# A nanobody interface on an IrrE N-terminal-like domain

The surface covered by the nanobody combined loops, short stretches of strand and several helices of its target, an IrrE N-terminal-like domain-containing protein. Aromatic side chains lay among acidic, basic and neutral polar groups. All structures and changes in binding described here were predicted by computation, and none was observed experimentally.

Target sequence: MKIPNKVKVGAIDYDVEMKPFIEANGSRNYQGACEYTKTEISILEDISEERKQDTFIHELTHAIFYEAGFEDQDEDVINRIGKVLHQVIEDNDFK

Starting nanobody: QVQLQESGGGLEQPGGSLRLSCATSGVTSTALIMGWYRQAPGKQRELVATFTISGKADYADFVEGRFTISRDNAKNTVYLQMNGLRPEDTAVYYCHAVFESDDPHKNDDYWGQGTQVTVSS

Residues are numbered sequentially along each chain, without an antibody numbering scheme. Initially, the nanobody's first two binding loops, CDR1 and CDR2, lay around target Phe21, Arg28 and Asp46, while CDR3 ran along target Asn29 to Gln31 and reached the helices. Each design introduced swaps into the running best, at first the starting nanobody, and was compared with it. Swaps were carried forward only where stated.

## 1. Positions 32 and 58

Swapping leucine 32 to isoleucine and aspartate 58 to alanine gave a large predicted loss. Leu32 had rested against target Asp46 and Ile47, while Asp58 had touched target Phe21 and formed a salt bridge with Arg28. The variant could not be placed reliably, and neither swap could be singled out.

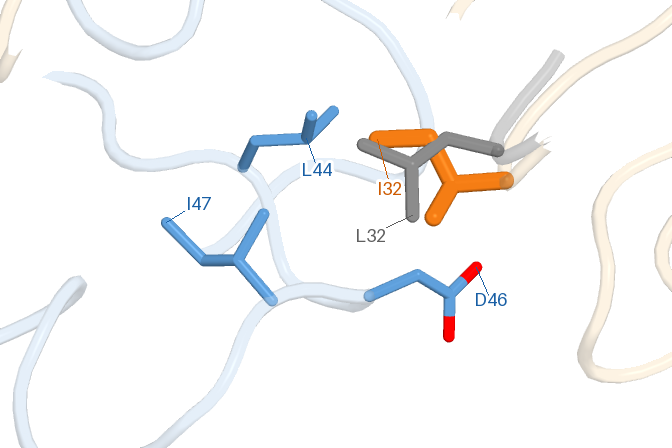
Leucine 32 to isoleucine near target Asp46 and Ile47, with the old side chain gray, the new one orange and target residues blue. Dashes in these pictures mark polar contacts in a single prediction; a bond that most other predictions lack is treated as absent in the text.

## 2. Position 101

Serine 101 to alanine left predicted affinity essentially unchanged. Serine had only grazed target Gln31 and Arg51, and alanine hydrogen-bonded to Arg51 through its backbone, suggesting that the hydroxyl contributed little.

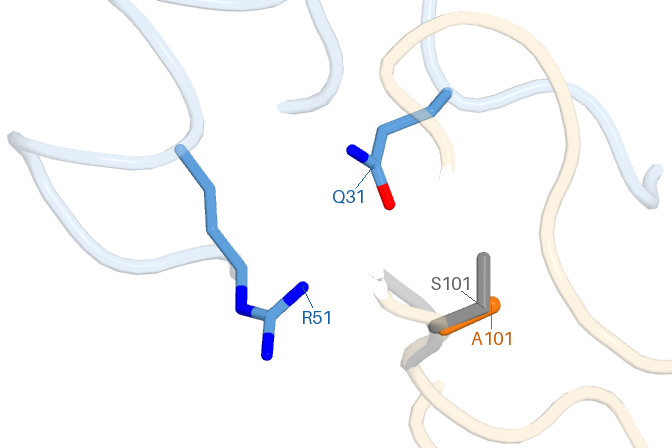
Serine 101 to alanine beside target Gln31 and Arg51.

## 3. Positions 100 and 105

Together, glutamate 100 to tyrosine and histidine 105 to threonine were expected to reduce affinity. Tyr100 replaced a salt bridge to target Arg51 with a hydrogen bond. Thr105 bonded to target His58 and Glu75 but lost histidine's bond to Glu59, and CDR2 lost packing against target Pro20 and Phe21. Any of these losses may have contributed.

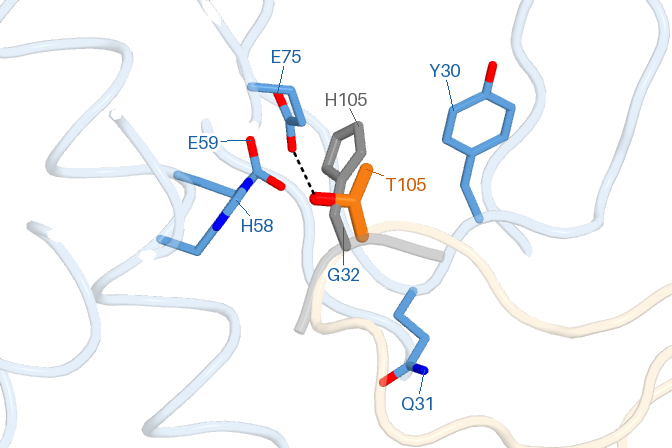
Histidine 105 to threonine among target His58, Glu59 and Glu75.

## 4. Positions 100, 106 and 109

Glutamate 100 to lysine, lysine 106 to tyrosine and aspartate 109 to glutamine produced a predicted loss. Lys100 lost contact with target Ile47 and Arg51, plausibly because two positive charges now faced each other. Tyr106 still lay against target Tyr30, and Gln109 moved a hydrogen bond from target Asn29 to Ser27.

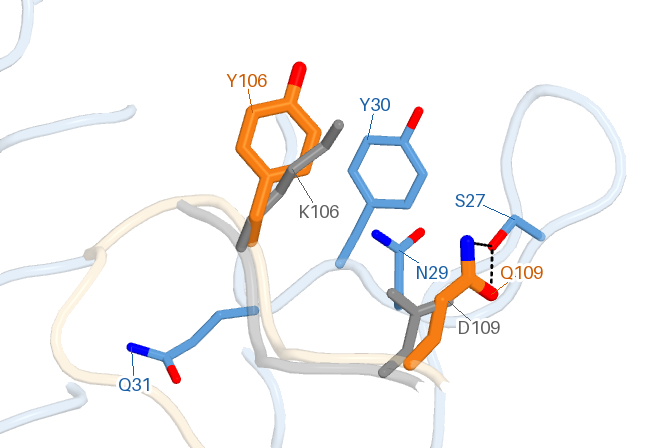
Lysine 106 to tyrosine and aspartate 109 to glutamine, with target Ser27, Asn29 and Tyr30.

## 5. Positions 54 and 101

With serine 54 to histidine and serine 101 to lysine, the predicted loss was large. Ser54 had hydrogen-bonded to target Asp46, whereas Ser101 had made little contact. Both replacements were bulkier, but no dependable structure emerged to show whether crowding was responsible.

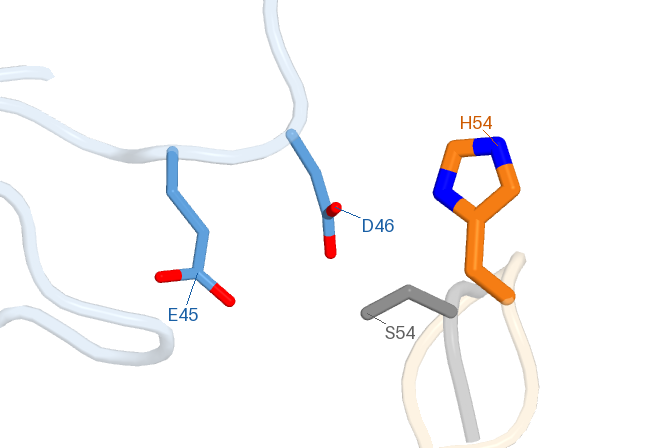
Serine 54 to histidine near target Glu45 and Asp46.

## 6. Position 106

Lysine 106 to leucine brought a predicted gain, and this design became the running best. Lysine had contacted only target Tyr30, while leucine also reached Asn29. A branched hydrocarbon probably suited the aromatic ring better than a flexible, charged chain.

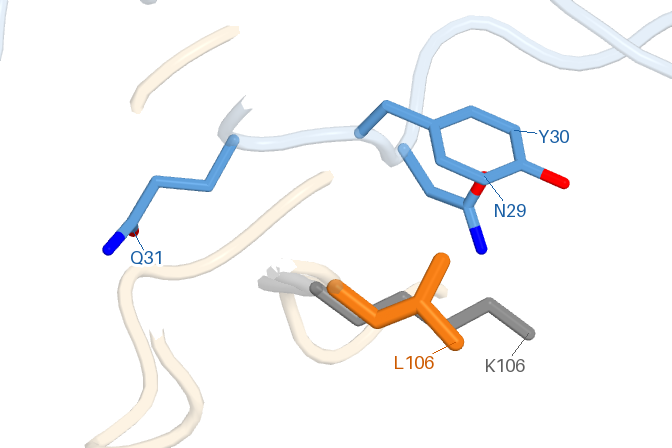
Lysine 106 to leucine beside target Asn29 and Tyr30.

## 7. Positions 100, 102 and 106

Glutamate 100 to valine, aspartate 102 to glutamate and leucine 106 to alanine were expected to reduce affinity. In the running best, both Glu100 and Asp102 formed salt bridges with target Arg51, and neither bridge survived. Ala106 touched target Tyr30 but no longer Asn29. Weaker charge pairing and reduced packing were both plausible causes.

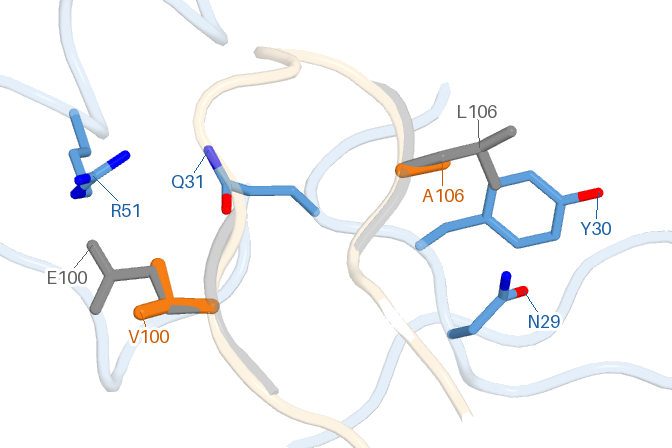
Glutamate 100 to valine and leucine 106 to alanine, with target Tyr30 and Arg51.

## 8. Positions 100 and 105

Combining glutamate 100 to leucine with histidine 105 to arginine made no appreciable difference to predicted affinity. Leu100 stayed against target Arg51 without the salt bridge, while Arg105 formed salt bridges with target Glu59 and Glu75 and a hydrogen bond with His62. The two effects may have cancelled.

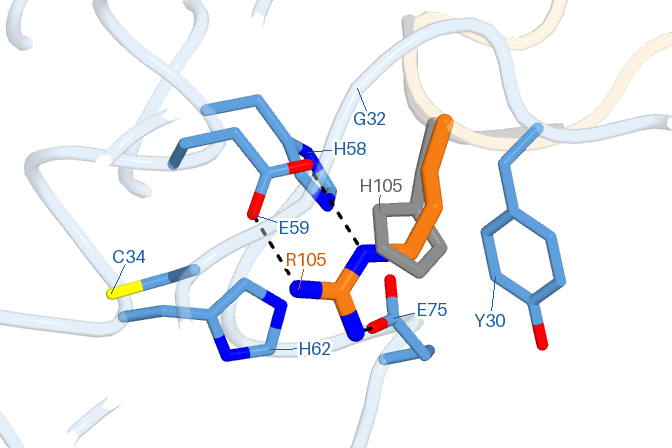
Histidine 105 to arginine among target Glu59, His62 and Glu75.

## 9. Positions 58, 96 and 101

Aspartate 58 to asparagine, histidine 96 to phenylalanine and serine 101 to aspartate led to a large predicted loss. Asp58 had paired with target Arg28, His96 had brushed target Ser27 and Arg28, and the Ser101 backbone had bonded to target Arg51. The new arrangement was too uncertain to explain the result.

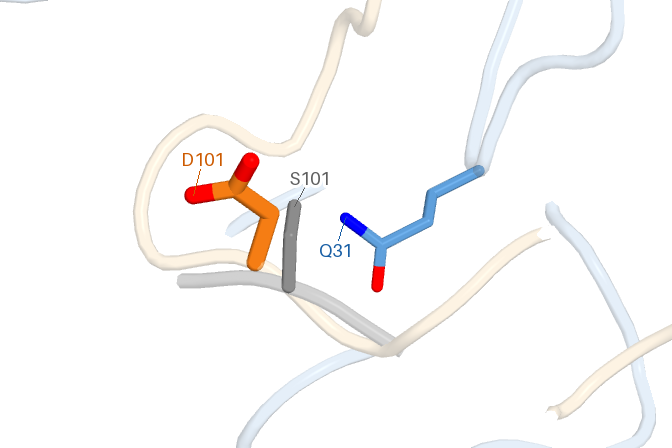
Serine 101 to aspartate near target Gln31.

## 10. Positions 54, 101 and 106

A design carrying serine 54 to asparagine, serine 101 to lysine and leucine 106 to phenylalanine showed a predicted loss. Asn54 preserved the hydrogen bond to target Asp46. However, Lys101 lost the backbone bond to target Arg51 and Phe106 lost contact with target Asn29, either of which might have mattered.

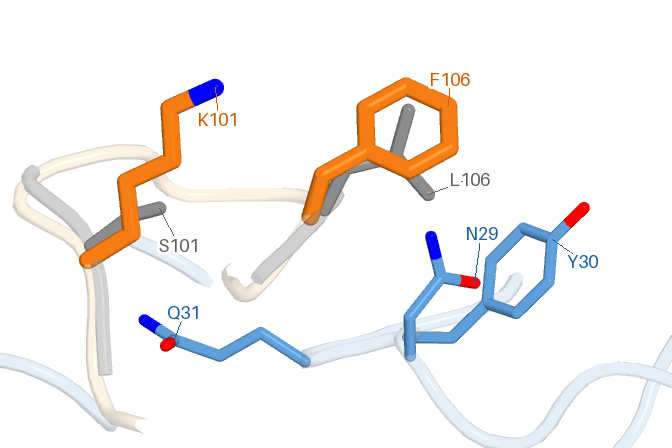
Leucine 106 to phenylalanine and serine 101 to lysine, with target Asn29, Tyr30 and Gln31.

## 11. Positions 103, 105 and 109

Aspartate 103 to asparagine, histidine 105 to arginine and aspartate 109 to glutamate were expected to enhance affinity, and all three entered the running best. Arg105 again bridged target Glu59 and Glu75, and its backbone bonded to those of target Gln31 and Gly32. Asn103 kept its backbone bond to Gln31, Glu109 shifted a hydrogen bond from target Asn29 to Ser27, and binder Pro104 lost contact with target Asp54. A long, positive side chain between two acids offered a likely explanation, although arginine was never tested alone.

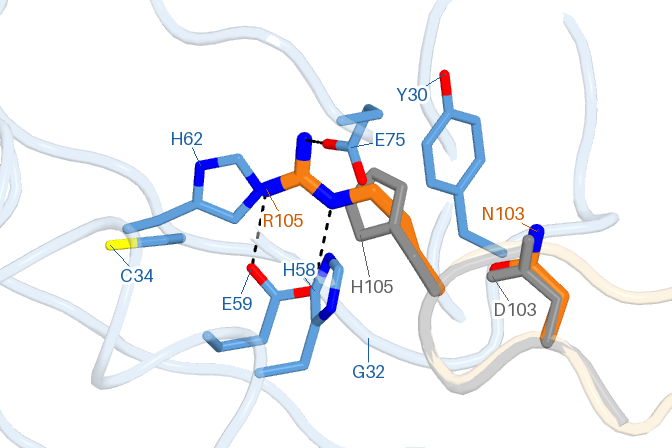
Histidine 105 to arginine and aspartate 103 to asparagine, with target Glu59, His62 and Glu75.

## 12. Positions 103 and 105

Asparagine 103 to leucine and arginine 105 to glutamate caused a large predicted loss. Both positions retained their backbone bonds to target Gln31. Glu105, however, put a negative charge beside target Glu59 and Glu75, probably turning attraction into repulsion.

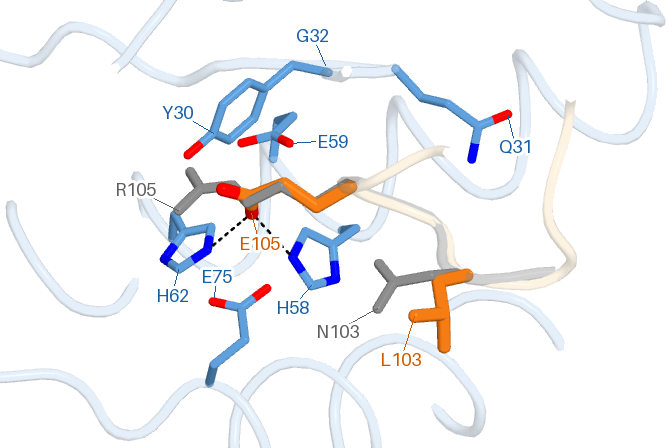
Arginine 105 to glutamate and asparagine 103 to leucine, with target Gln31, Glu59 and Glu75.

## 13. Positions 101 and 105

Serine 101 to isoleucine and arginine 105 to asparagine were expected to reduce affinity sharply. Ser101 had bonded to target Arg51 through its backbone, and neutral asparagine could not reproduce arginine's salt bridges to target Glu59 and Glu75. Without a trustworthy model of the complex, the cause remained uncertain.

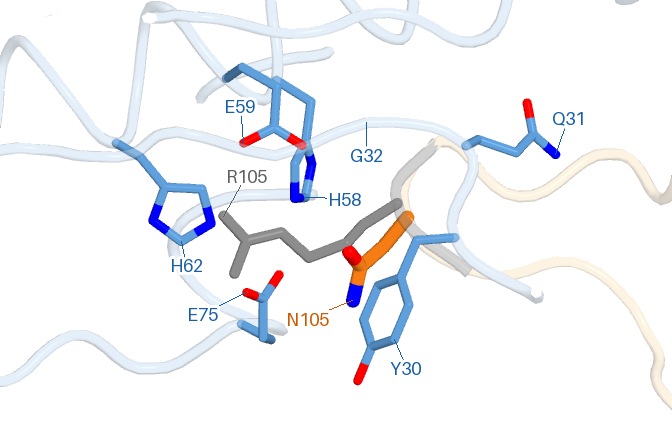
Arginine 105 to asparagine near target Glu59 and Glu75.

## 14. Position 109

The single swap of glutamate 109 to isoleucine yielded a predicted loss. Isoleucine still lay against target Asn29 but could not hydrogen-bond to Ser27, suggesting that this polar loop favored a polar partner.

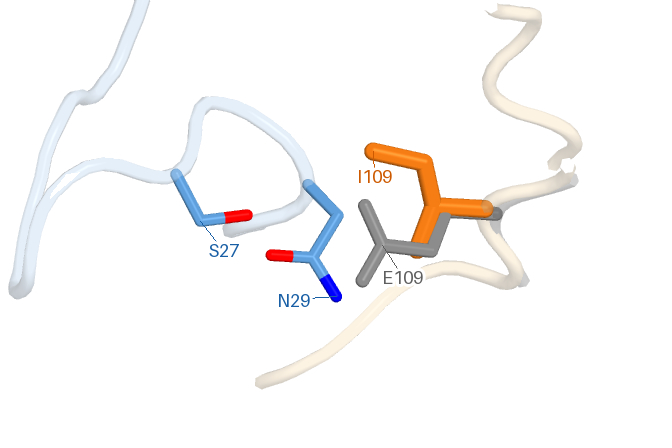
Glutamate 109 to isoleucine beside target Ser27 and Asn29.

## 15. Positions 103, 104 and 105

For asparagine 103 to serine, proline 104 to threonine and arginine 105 to histidine, the predicted loss was large. Ser103 and Thr104 kept the backbone bonds to target Gln31 and Thr55, and Thr104 added a bond to target Asn79. His105 offered a hydrogen bond to target Glu59 in place of two salt bridges. Since histidine had served in earlier running bests, losing proline's rigidity may also have mattered.

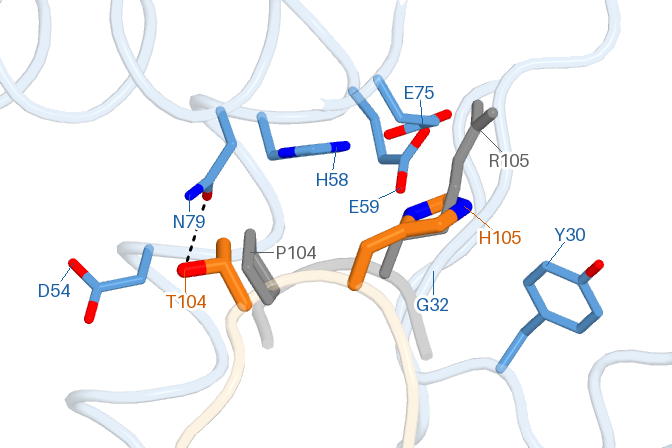
Arginine 105 to histidine and proline 104 to threonine, with target Glu59, Glu75 and Asn79.

## 16. Positions 53, 58 and 109

Isoleucine 53 to serine, aspartate 58 to tyrosine and glutamate 109 to valine were expected to reduce affinity greatly. The old side chains had supplied packing against target Asp46, a salt bridge to Arg28 and a hydrogen bond to Ser27, respectively. No reliable placement was found, leaving their shares unresolved.

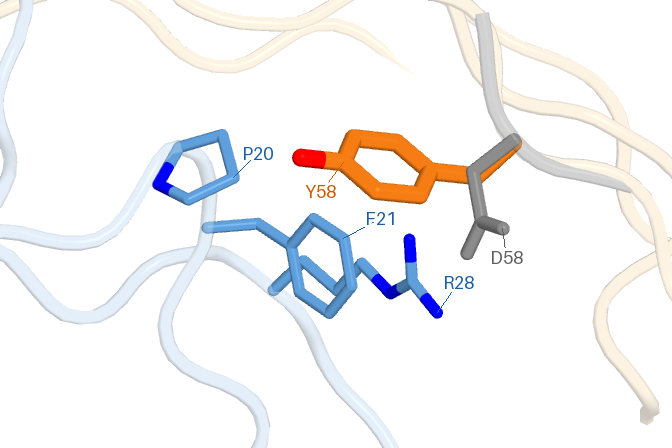
Aspartate 58 to tyrosine, laid onto the earlier design's pose, near target Phe21 and Arg28.

## 17. Position 107

Asparagine 107 to histidine resulted in a large predicted loss. Asn107 had lain against target Gln31 while its backbone bonded to that of target Asn29. The larger ring may not have fitted so close to the target chain, though its contacts could not be established.

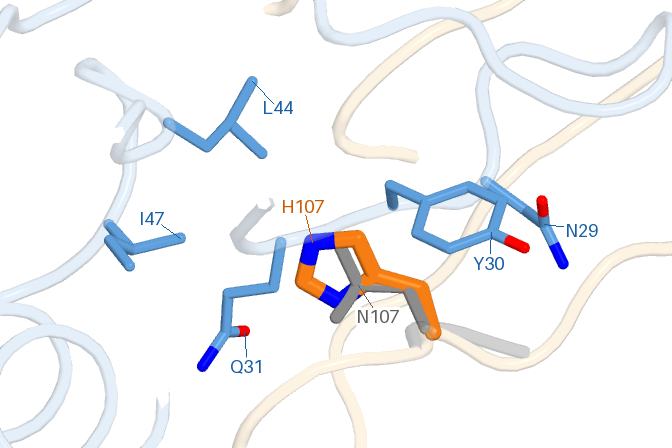
Asparagine 107 to histidine near target Asn29, Gln31 and Leu44.

## 18. Positions 52, 105 and 106

Swapping threonine 52 to serine, arginine 105 to tyrosine and leucine 106 to isoleucine gave a large predicted loss. Tyr105 lacked the salt bridges to target Glu59 and Glu75 and the bond to His62. Added contacts, including Ser52 with target Phe21 and Ile106 with target Asn29, apparently could not compensate.

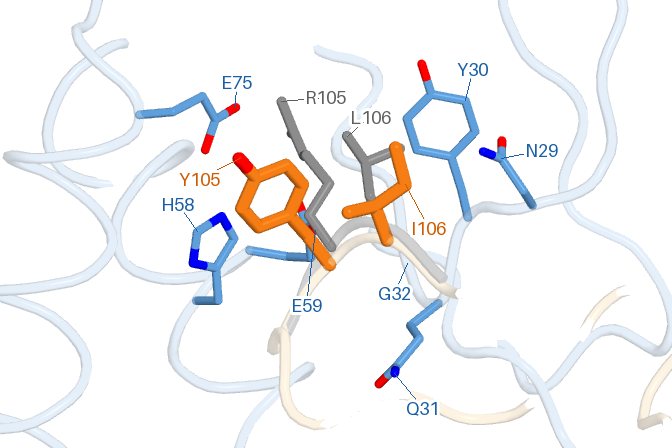
Arginine 105 to tyrosine and leucine 106 to isoleucine, with target Tyr30, Glu59 and Glu75.

## 19. Positions 58 and 107

Aspartate 58 to serine and asparagine 107 to glycine produced a predicted gain, and both were kept. Ser58 remained against target Phe21 and held Arg28 by a hydrogen bond, so that salt bridge appeared dispensable. Gly107 gave up contact with target Gln31 but retained the backbone bond to Asn29. Elsewhere, binder Leu32 regained contact with target Asp46, and binder Glu100 gained hydrogen bonds to target Ser48. Smaller residues may have let the nanobody settle more closely, but neither swap was isolated.

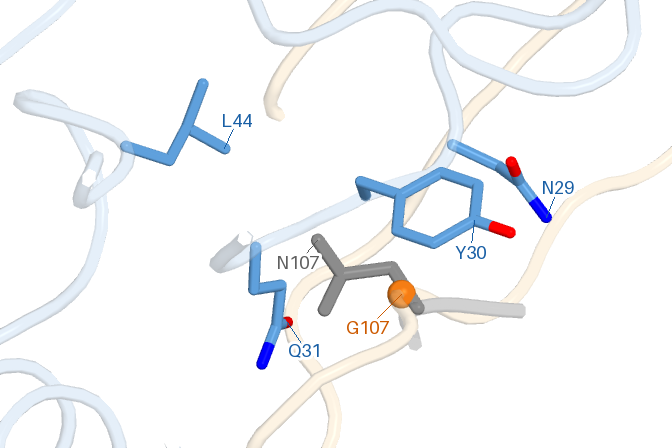
Asparagine 107 to glycine near target Asn29, Gln31 and Leu44.

## What the predictions favored

Design 19 was the best overall, with a large predicted gain over the start. Its new residues were Ser58, Asn103, Arg105, Leu106, Gly107 and Glu109.

Final nanobody: QVQLQESGGGLEQPGGSLRLSCATSGVTSTALIMGWYRQAPGKQRELVATFTISGKASYADFVEGRFTISRDNAKNTVYLQMNGLRPEDTAVYYCHAVFESDNPRLGDEYWGQGTQVTVSS

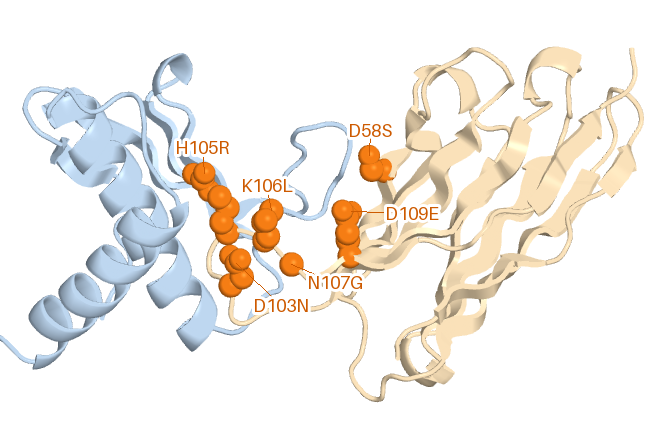
The final complex, with the target pale blue, the nanobody pale orange and side chains that differ from the start as orange spheres.

CDR3 carried most of the modelled interface, laying its backbone along target Asn29 to Gly32. The predictions favored complementary charges around this contact: arginine at binder position 105 for target Glu59 and Glu75, and glutamate at 100 for target Arg51, although both preferences were inferred from combined swaps. Single swaps supported leucine at 106 against target Tyr30 and a hydrogen-bonding side chain at 109 near target Ser27 and Asn29.

The best design also had glycine at 107, proline at 104 and a small polar residue at 58. It preserved the nonpolar Leu32 and Ile53, the hydroxyl of Ser54 and the positive Lys56 against target Glu45 to Ile47. The predictions argued against histidine at 107 and a purely nonpolar side chain at 109 and, less directly, against a positive charge at 100 or an acidic or neutral replacement for arginine at 105.